The target is a nuclear transport factor 2 family protein from a Euryarchaeota archaeon, with the sequence MASLKETHIRSLASARGMNVRSLSNDNKEAESMTKATTLVEDDLAKLGENLRRAELLGDVVVLGDVLASDFRGIGPRGFILTKEDWLAKHRTGDLKYEAFERREITVRTYGDAAIMTSRESAKAFYKGREVPGGDYRATHVFVRQEGGWRLAGIQLSPILPGI

The starting binder, a nanobody numbered sequentially along its chain, is QVQLQESGGGLVQAGGSLRLSCAASGSISNIARMDWDRQAPGKQRELVATIQKYVPPIYADSVKGRFTISRDNAKNTVYLQMNSLKPEDTAVYYCNAAVVVSRGWALDYWGQGTQVTVSS

Backbone model:
Amino acid sequence: MASLKETHIRSLASARGMNVRSLSNDNKEAESMTKATTLVEDDLAKLGENLRRAELLGDVVVLGDVLASDFRGIGPRGFILTKEDWLAKHRTGDLKYEAFERREITVRTYGDAAIMTSRESAKAFYKGREVPGGDYRATHVFVRQEGGWRLAGIQLSPILPGI
Amino acid sequence: QVQLQESGGGLVQAGGSLRLSCAASGSISNIARMDWDRQAPGKQRELVATIQKYVPPIYADSVKGRFTISRDNAKNTVYLQMNSLKPEDTAVYYCNAAVVVSRGWALDYWGQGTQVTVSS
Repeated sequence: MASLKETHIRSLASARGMNVRSLSNDNKEAESMTKATTLVEDDLAKLGENLRRAELLGDVVVLGDVLASDFRGIGPRGFILTKEDWLAKHRTGDLKYEAFERREITVRTYGDAAIMTSRESAKAFYKGREVPGGDYRATHVFVRQEGGWRLAGIQLSPILPGI
Repeated sequence: QVQLQESGGGLVQAGGSLRLSCAASGSISNIARMDWDRQAPGKQRELVATIQKYVPPIYADSVKGRFTISRDNAKNTVYLQMNSLKPEDTAVYYCNAAVVVSRGWALDYWGQGTQVTVSS
């Protein structure tokens, strides 16, 4: 049975000759799938922001909760980092961020997997010496596991100046 | 701050063996790659061997089958076992460490070098 809102829309469209989107069962399934995809994308955007803040603040508890146990990070020099390698940079207090920004964020979903691409920039110090900086194109790979989404991987590519 | 100290160089006859050591101070968990380079008099520095996590070691063609790089994480030390030495292997050997500092960025540290001399 069509809802009151659906019946009202059809009536107005018929009177004005307008093209009206059908609210049939097929449309409800399509809208439901679109809505679920949008909710996942919103959830992943919030998770990405939590990750950004956790990196900025050196919050190993949040990072430990979000990173998958088999997490792999690949930095701009091609080094492979495990979850423990990633967390260890923060535990000593040697790494300090002054800024960590992410923009140009897009998320694509594939069932229990998602890929986020973004532009990242940061200003950081290691044992008081400034770390080389610049902008990076980042790829984040998320997987859905028991208890929610987890970050399974990161890869960073430099965005070179003068192109 | 990571500091590197090479040892184990010296004079050896052709066909002999040496084992170089490079001890790194500081946090070992942040060292992603360690290299041995060498520089002969009047020549450019060249890569000899590389060891890094999760991939096989890489060797220069001129030393493959004769040299073996290895790492002892407990001792924070990398080794270069050099067998079947040739006069062409005469050089100052340098240790390099790439220390991961931020999301896979790294700073490079070099030792002062150790002399290897292979007499004919």

All structures and binding effects here are computed rather than measured, and may be mistaken.

The first variant is S29L/R33L/A98V/A106S. In CDR1, Ser29 grazes target Ala88, while Arg33 rests on target Phe79 near the like-charged Arg77. In CDR3, Ala98 also meets Phe79, and Ala106 touches both Phe79 and Arg77, hydrogen-bonding to the latter through its backbone. The variant is predicted to associate less readily than the starting design, which remains the incumbent. Leu33 and Val98 keep Phe79 and Ser106 bonds to Arg77, but binder Tyr54 loses its hydrogen bond to target Asp85. No single cause is evident.

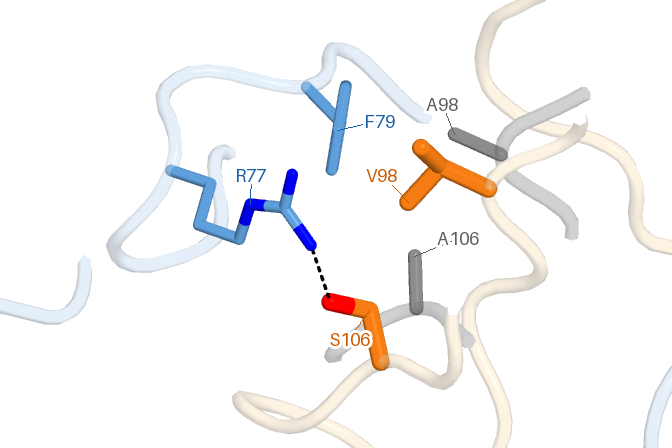
A106S and A98V beside target Arg77 and Phe79, with old side chains gray, new ones orange and target residues blue. The close-ups each come from a single predicted structure, whose polar contacts are dashed; the text follows the consensus of the predictions, so the two can differ.

A98G removes the methyl group that lies against target Phe79. In short, binding is predicted to be worse. Gly98 scarcely reaches the ring, and binder Trp105 loses its hydrogen bond to target Tyr136. The methyl probably fills a small space and steadies the loop.

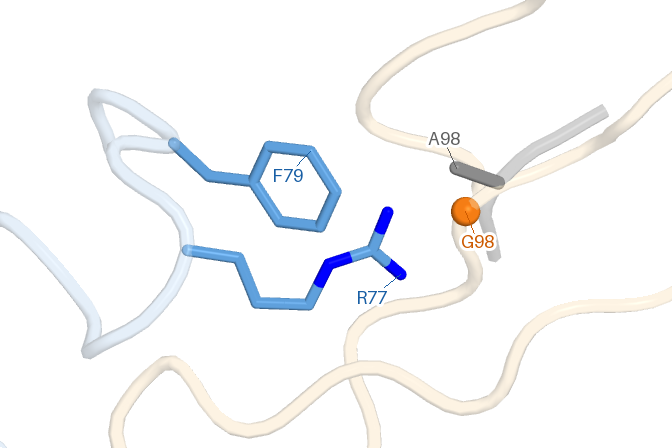
A98G with target Arg77 and Phe79.

A106P replaces the alanine whose backbone bonds to target Arg77. Predicted affinity falls. Proline still touches Arg77 and Phe79, but the bond disappears and neighboring Trp105 loses two contacts. Proline lacks an amide hydrogen and restricts the backbone, either of which could unsettle CDR3.

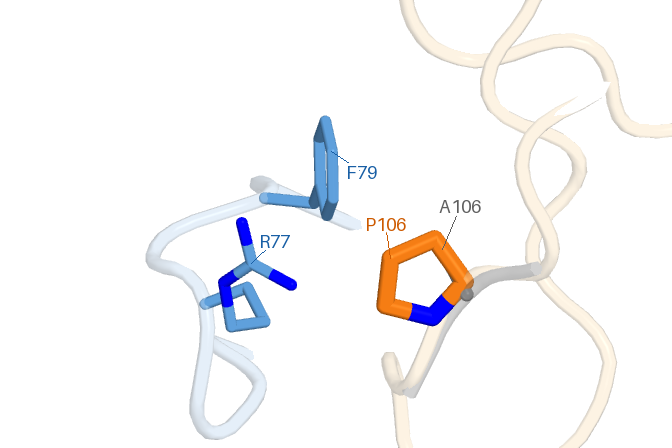
A106P with target Arg77 and Phe79.

D108N neutralizes the CDR3 aspartate that forms a salt bridge with target Arg77. The computed verdict is an impaired binder. Asn108 finds no lasting partner, and the backbone bond of binder Ala106 also goes. Since the two side chains are similar in size, charge is probably what matters.

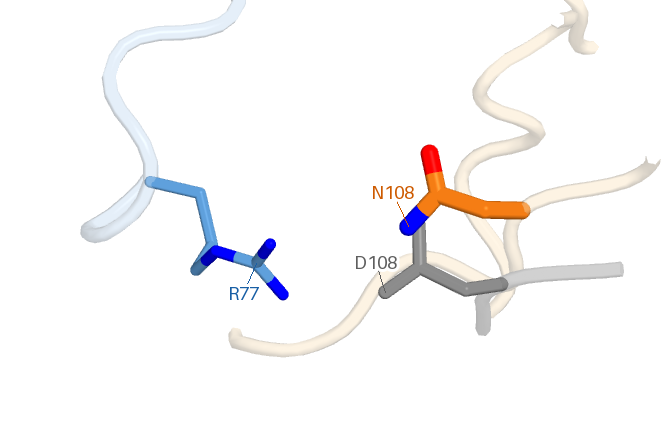
D108N with target Arg77.

K53E/Y54A/A98Y/R103T spans CDR2 and CDR3. Lys53 and Tyr54 both engage target Asp85, Ala98 meets Phe79, and Arg103 lies along target Trp86, Phe100 and Leu156 while pairing with Glu120. The modelled variant associates less readily than the incumbent. The binder shifts, both links to Asp85 vanish, and Thr103 keeps only Trp86 and Leu156. Threonine is short and uncharged, a plausible handicap here, though the mutations cannot be separated.

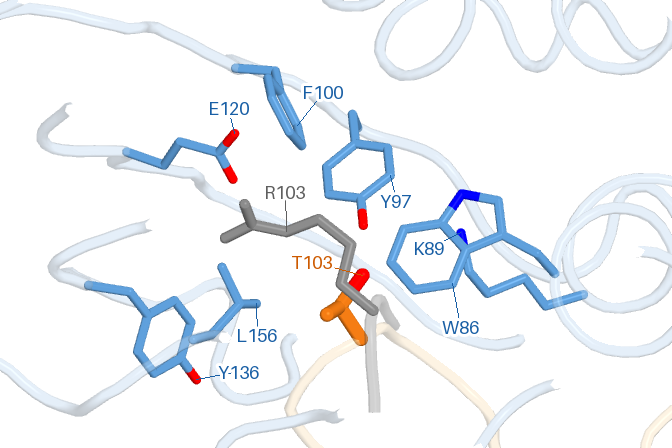
R103T among target Trp86, Phe100, Glu120 and Leu156.

In R33V/A98E/G104I/A106D, Arg33, Ala98 and Ala106 all start on target Phe79, while Gly104 only brushes that region. The predicted result is weaker binding. Ile104 reaches target Pro76, Val131 and Tyr136, and Asp106 pairs with Arg77, but Val33, Glu98 and binder Ala32 are all off Phe79. Uncovering this aromatic ring may cost more than the new salt bridge returns.

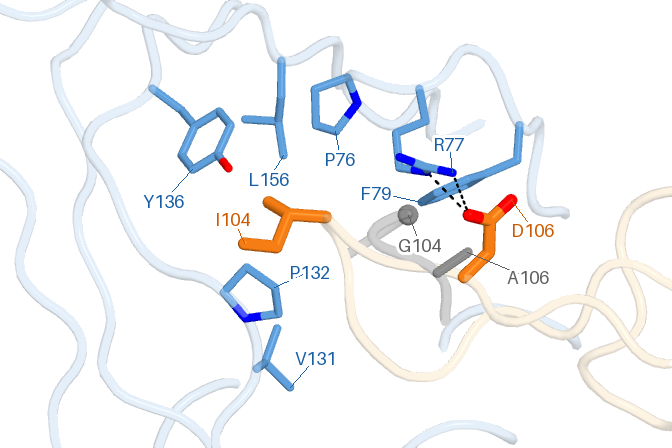
G104I and A106D near target Pro76, Arg77, Phe79 and Val131.

Next comes Q52R/V100I/S102P/L107F. Gln52 in CDR2 skims target Phe79. In CDR3, Val100 touches target Leu81, Ser102 bonds to Tyr97, and Leu107 lies loosely near Tyr126. Predicted affinity rises, and this variant becomes the incumbent. Ile100 spans Phe79 and Leu81, Pro102 nestles among target Leu95, Tyr97, Tyr126 and Val131, and Phe107 covers Tyr126, Arg129 and Val131. Arg52 has no steady partner, and binder Arg103 exchanges its salt bridge for hydrogen bonds. Broader nonpolar contact probably explains the collective gain.

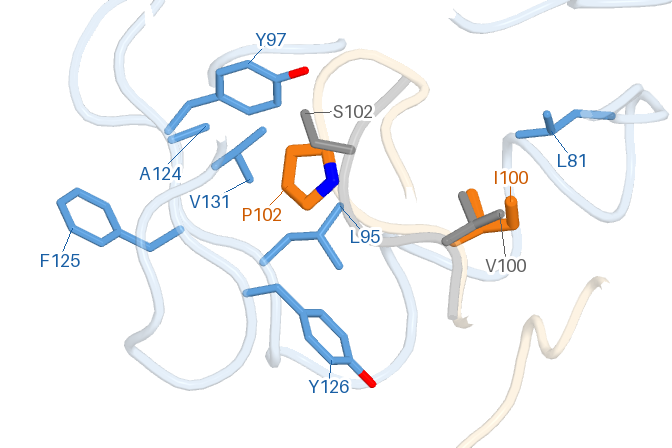
S102P and V100I with target Leu81, Leu95, Tyr97, Tyr126 and Val131.

R33L/R103T/F107M/D108Y alters Arg33 on target Phe79, Arg103 with its several hydrogen bonds, Phe107 on target Tyr126, and Asp108 opposite Arg77. The prediction is a severely impaired binder. No reliable bound arrangement emerges, so new contacts cannot be described. Removing several anchors at once may be responsible.

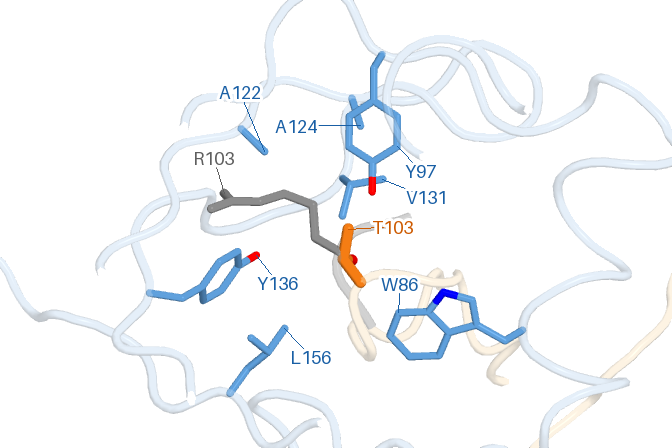
R103T with target Trp86, Tyr97, Val131 and Tyr136.

N30D/A32G/R33S/W105L mainly concerns CDR1, where Asn30 now touches target Ala88 and Lys89, and Ala32 and Arg33 meet Phe79. Trp105 covers target Pro76, Arg77, Val131 and Pro132. The variant is expected to associate more readily than the incumbent, and replaces it. Asp30 pairs with target Lys89 and Lys127, Ser33 keeps Phe79 although Gly32 hardly does, and Leu105 fits against Pro76, Val131 and Tyr136. Adding an acid and removing an arginine plausibly suits this basic surface, but no mutation is tested alone.

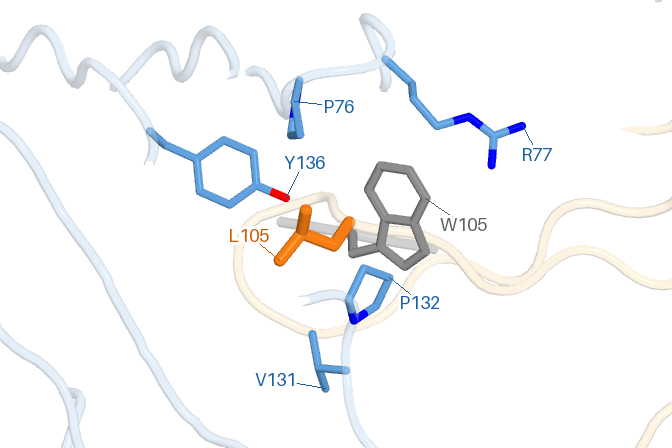
W105L with target Pro76, Val131 and Tyr136.

D30Y/G104Y/F107E/Y109F changes the lysine-paired Asp30 and three CDR3 residues. Gly104 lightly touches target Leu81 and its surroundings, Phe107 covers the loop beyond target Tyr126, and Tyr109 bonds to Arg129. Put briefly, binding is expected to be much worse. Tyr104 reaches target Leu81, Trp86, Ile154 and Leu156, but Tyr30 loses both salt bridges, Phe109 disengages, and Glu107 keeps only a charge pair with Arg129. The added bulk apparently cannot offset these losses.

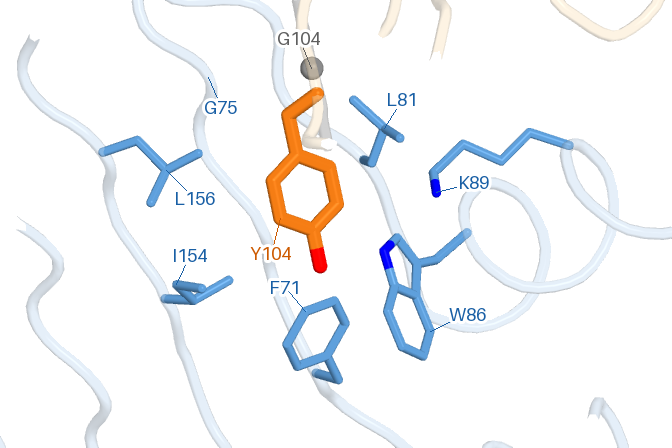
G104Y among target Leu81, Trp86, Ile154 and Leu156.

Y54G removes the CDR2 side chain that touches target Ile80 and bonds to Asp85. Predicted affinity rises, making this the incumbent. Gly54 makes no persistent contact, and binder Asp30 loses target Tyr126 and Lys127, so the contacts do not explain the gain. Glycine may allow a more relaxed loop.

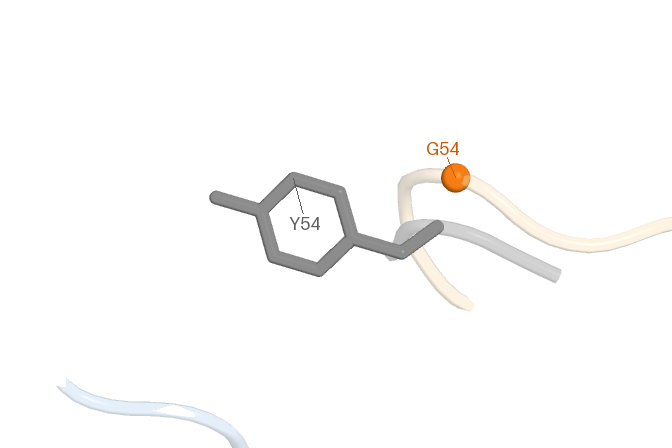
Y54G, with the old binder laid onto the new pose and no target residue close enough to be drawn.

In R52S/R103M/L105N/Y109I, Arg52 begins on target Phe79 and the backbone of Arg77, and Arg103 is back with Trp86, Phe100, Leu156 and Glu120. Leu105 fills its nonpolar patch, and Tyr109 grazes target Arg129. The computed verdict is a greatly impaired binder. Ser52 loses contact, Met103 keeps only Phe100, and Asn105 bonds to Tyr136 but leaves Val131. Lost packing and the missing Glu120 salt bridge are plausible causes.

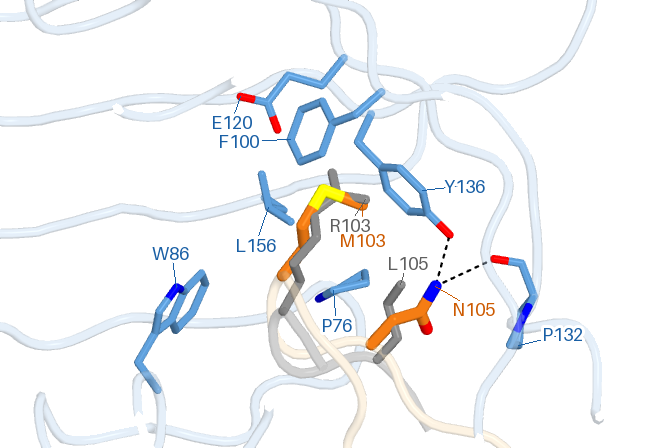
R103M and L105N with target Pro76, Phe100, Glu120 and Tyr136.

R52I/I100V/P102K/L105Y changes Arg52 and Ile100 on target Phe79, Pro102 against Lys89, Leu95 and Tyr126, and Leu105 beside Pro76. The variant is predicted to associate far less readily. Much of the packing survives, but the hydrogen bonds from positions 52 and 100 go, and Lys102 leaves Tyr126. Replacing a rigid proline with a flexible cation near target Lys89 may contribute.

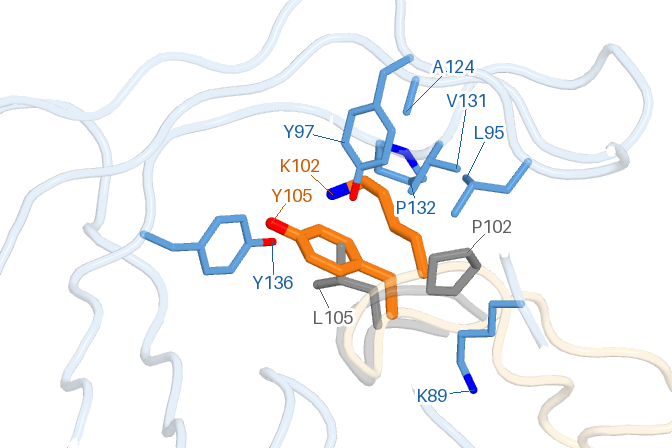
P102K and L105Y with target Lys89, Leu95, Val131 and Tyr136.

G32L/I100T/V101Y/A106S alters Gly32, Ile100 and Ala106 around target Phe79, along with Val101 on Tyr126. The predicted outcome is much weaker binding. The modelled complex is too uncertain to assign contacts. Crowding at positions 32 and 101, or added polarity beside Phe79, could be responsible.

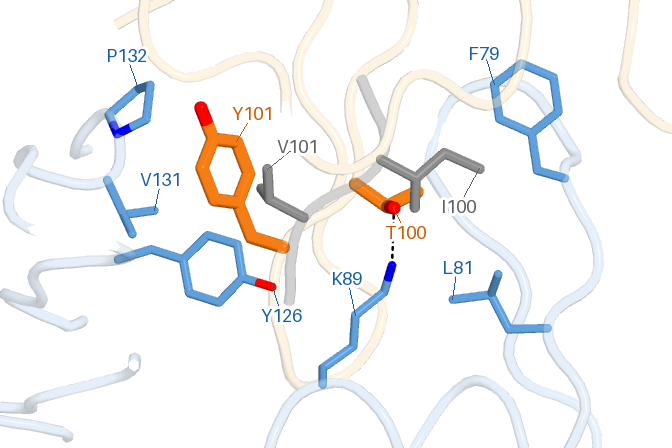
V101Y and I100T near target Phe79, Leu81 and Tyr126.

R103W replaces only the arginine that lies along target Trp86, Phe100 and Leu156 and pairs with Glu120. Expected affinity falls. Tryptophan retains the three nonpolar partners and adds target Tyr97 and Ala122, but forfeits the salt bridge. As with threonine and methionine, the site appears to prefer arginine's long stem and charged tip.

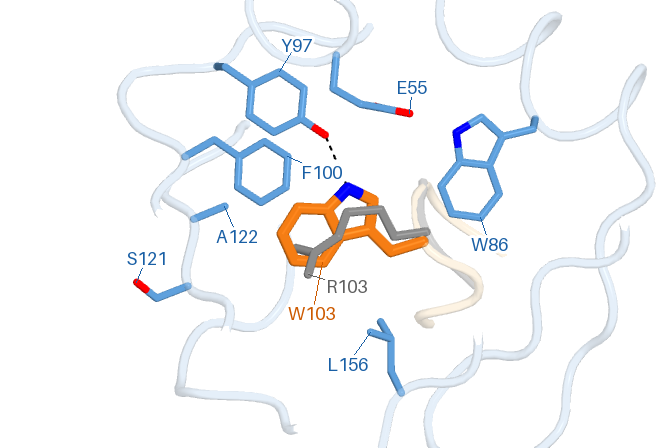
R103W among target Trp86, Tyr97, Phe100 and Leu156.

Y109W enlarges a CDR3 residue that only grazes target Arg129. The verdict is a binder predicted to be impaired. Trp109 lies more fully against Arg129 and no other contact changes, so the contacts leave the decline unexplained.

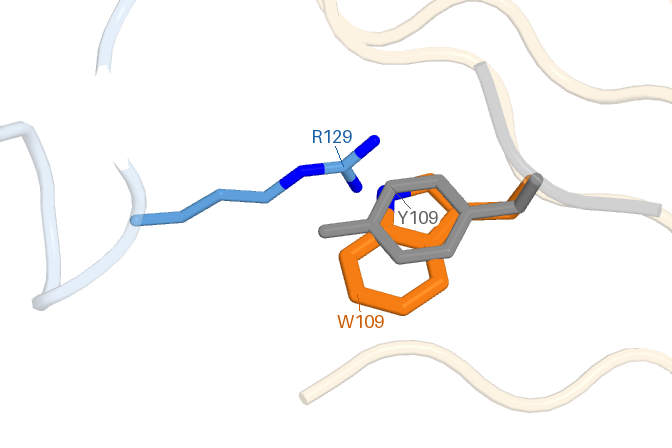
Y109W with target Arg129.

The best design overall carries N30D/A32G/R33S/Q52R/Y54G/V100I/S102P/W105L/L107F. It has a confidently modelled interface and is predicted to bind far better than the start. Its sequence is QVQLQESGGGLVQAGGSLRLSCAASGSISDIGSMDWDRQAPGKQRELVATIRKGVPPIYADSVKGRFTISRDNAKNTVYLQMNSLKPEDTAVYYCNAAVIVPRGLAFDYWGQGTQVTVSS

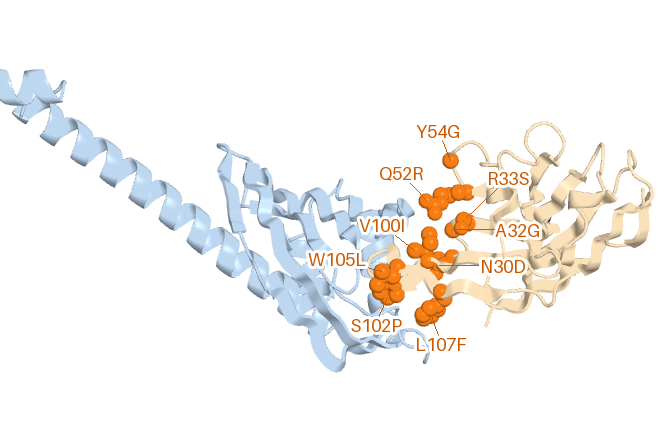
The final complex, with the target pale blue, the binder pale orange and side chains that differ from the start as orange spheres.

The predictions favor a binder whose CDR3 carries the interface with closely fitted nonpolar side chains. Ala98, Ile100 and Ala106 cover target Phe79, supported by Ser33 and Arg52, while Val101, Pro102, Leu105 and Phe107 spread across target Leu95, Tyr126, Val131 and Tyr136. Three charge pairs complete the site: binder Arg103 with target Glu120, Asp108 with Arg77, and Asp30 with Lys89. Single mutations support alanine at 98 and 106, arginine at 103, aspartate at 108, glycine at 54 and tyrosine at 109; the other preferences rest on combined changes. The predictions disfavor neutralizing the CDR3 charge pairs, uncovering Phe79, placing proline at 106, and adding bulk merely to gain contact.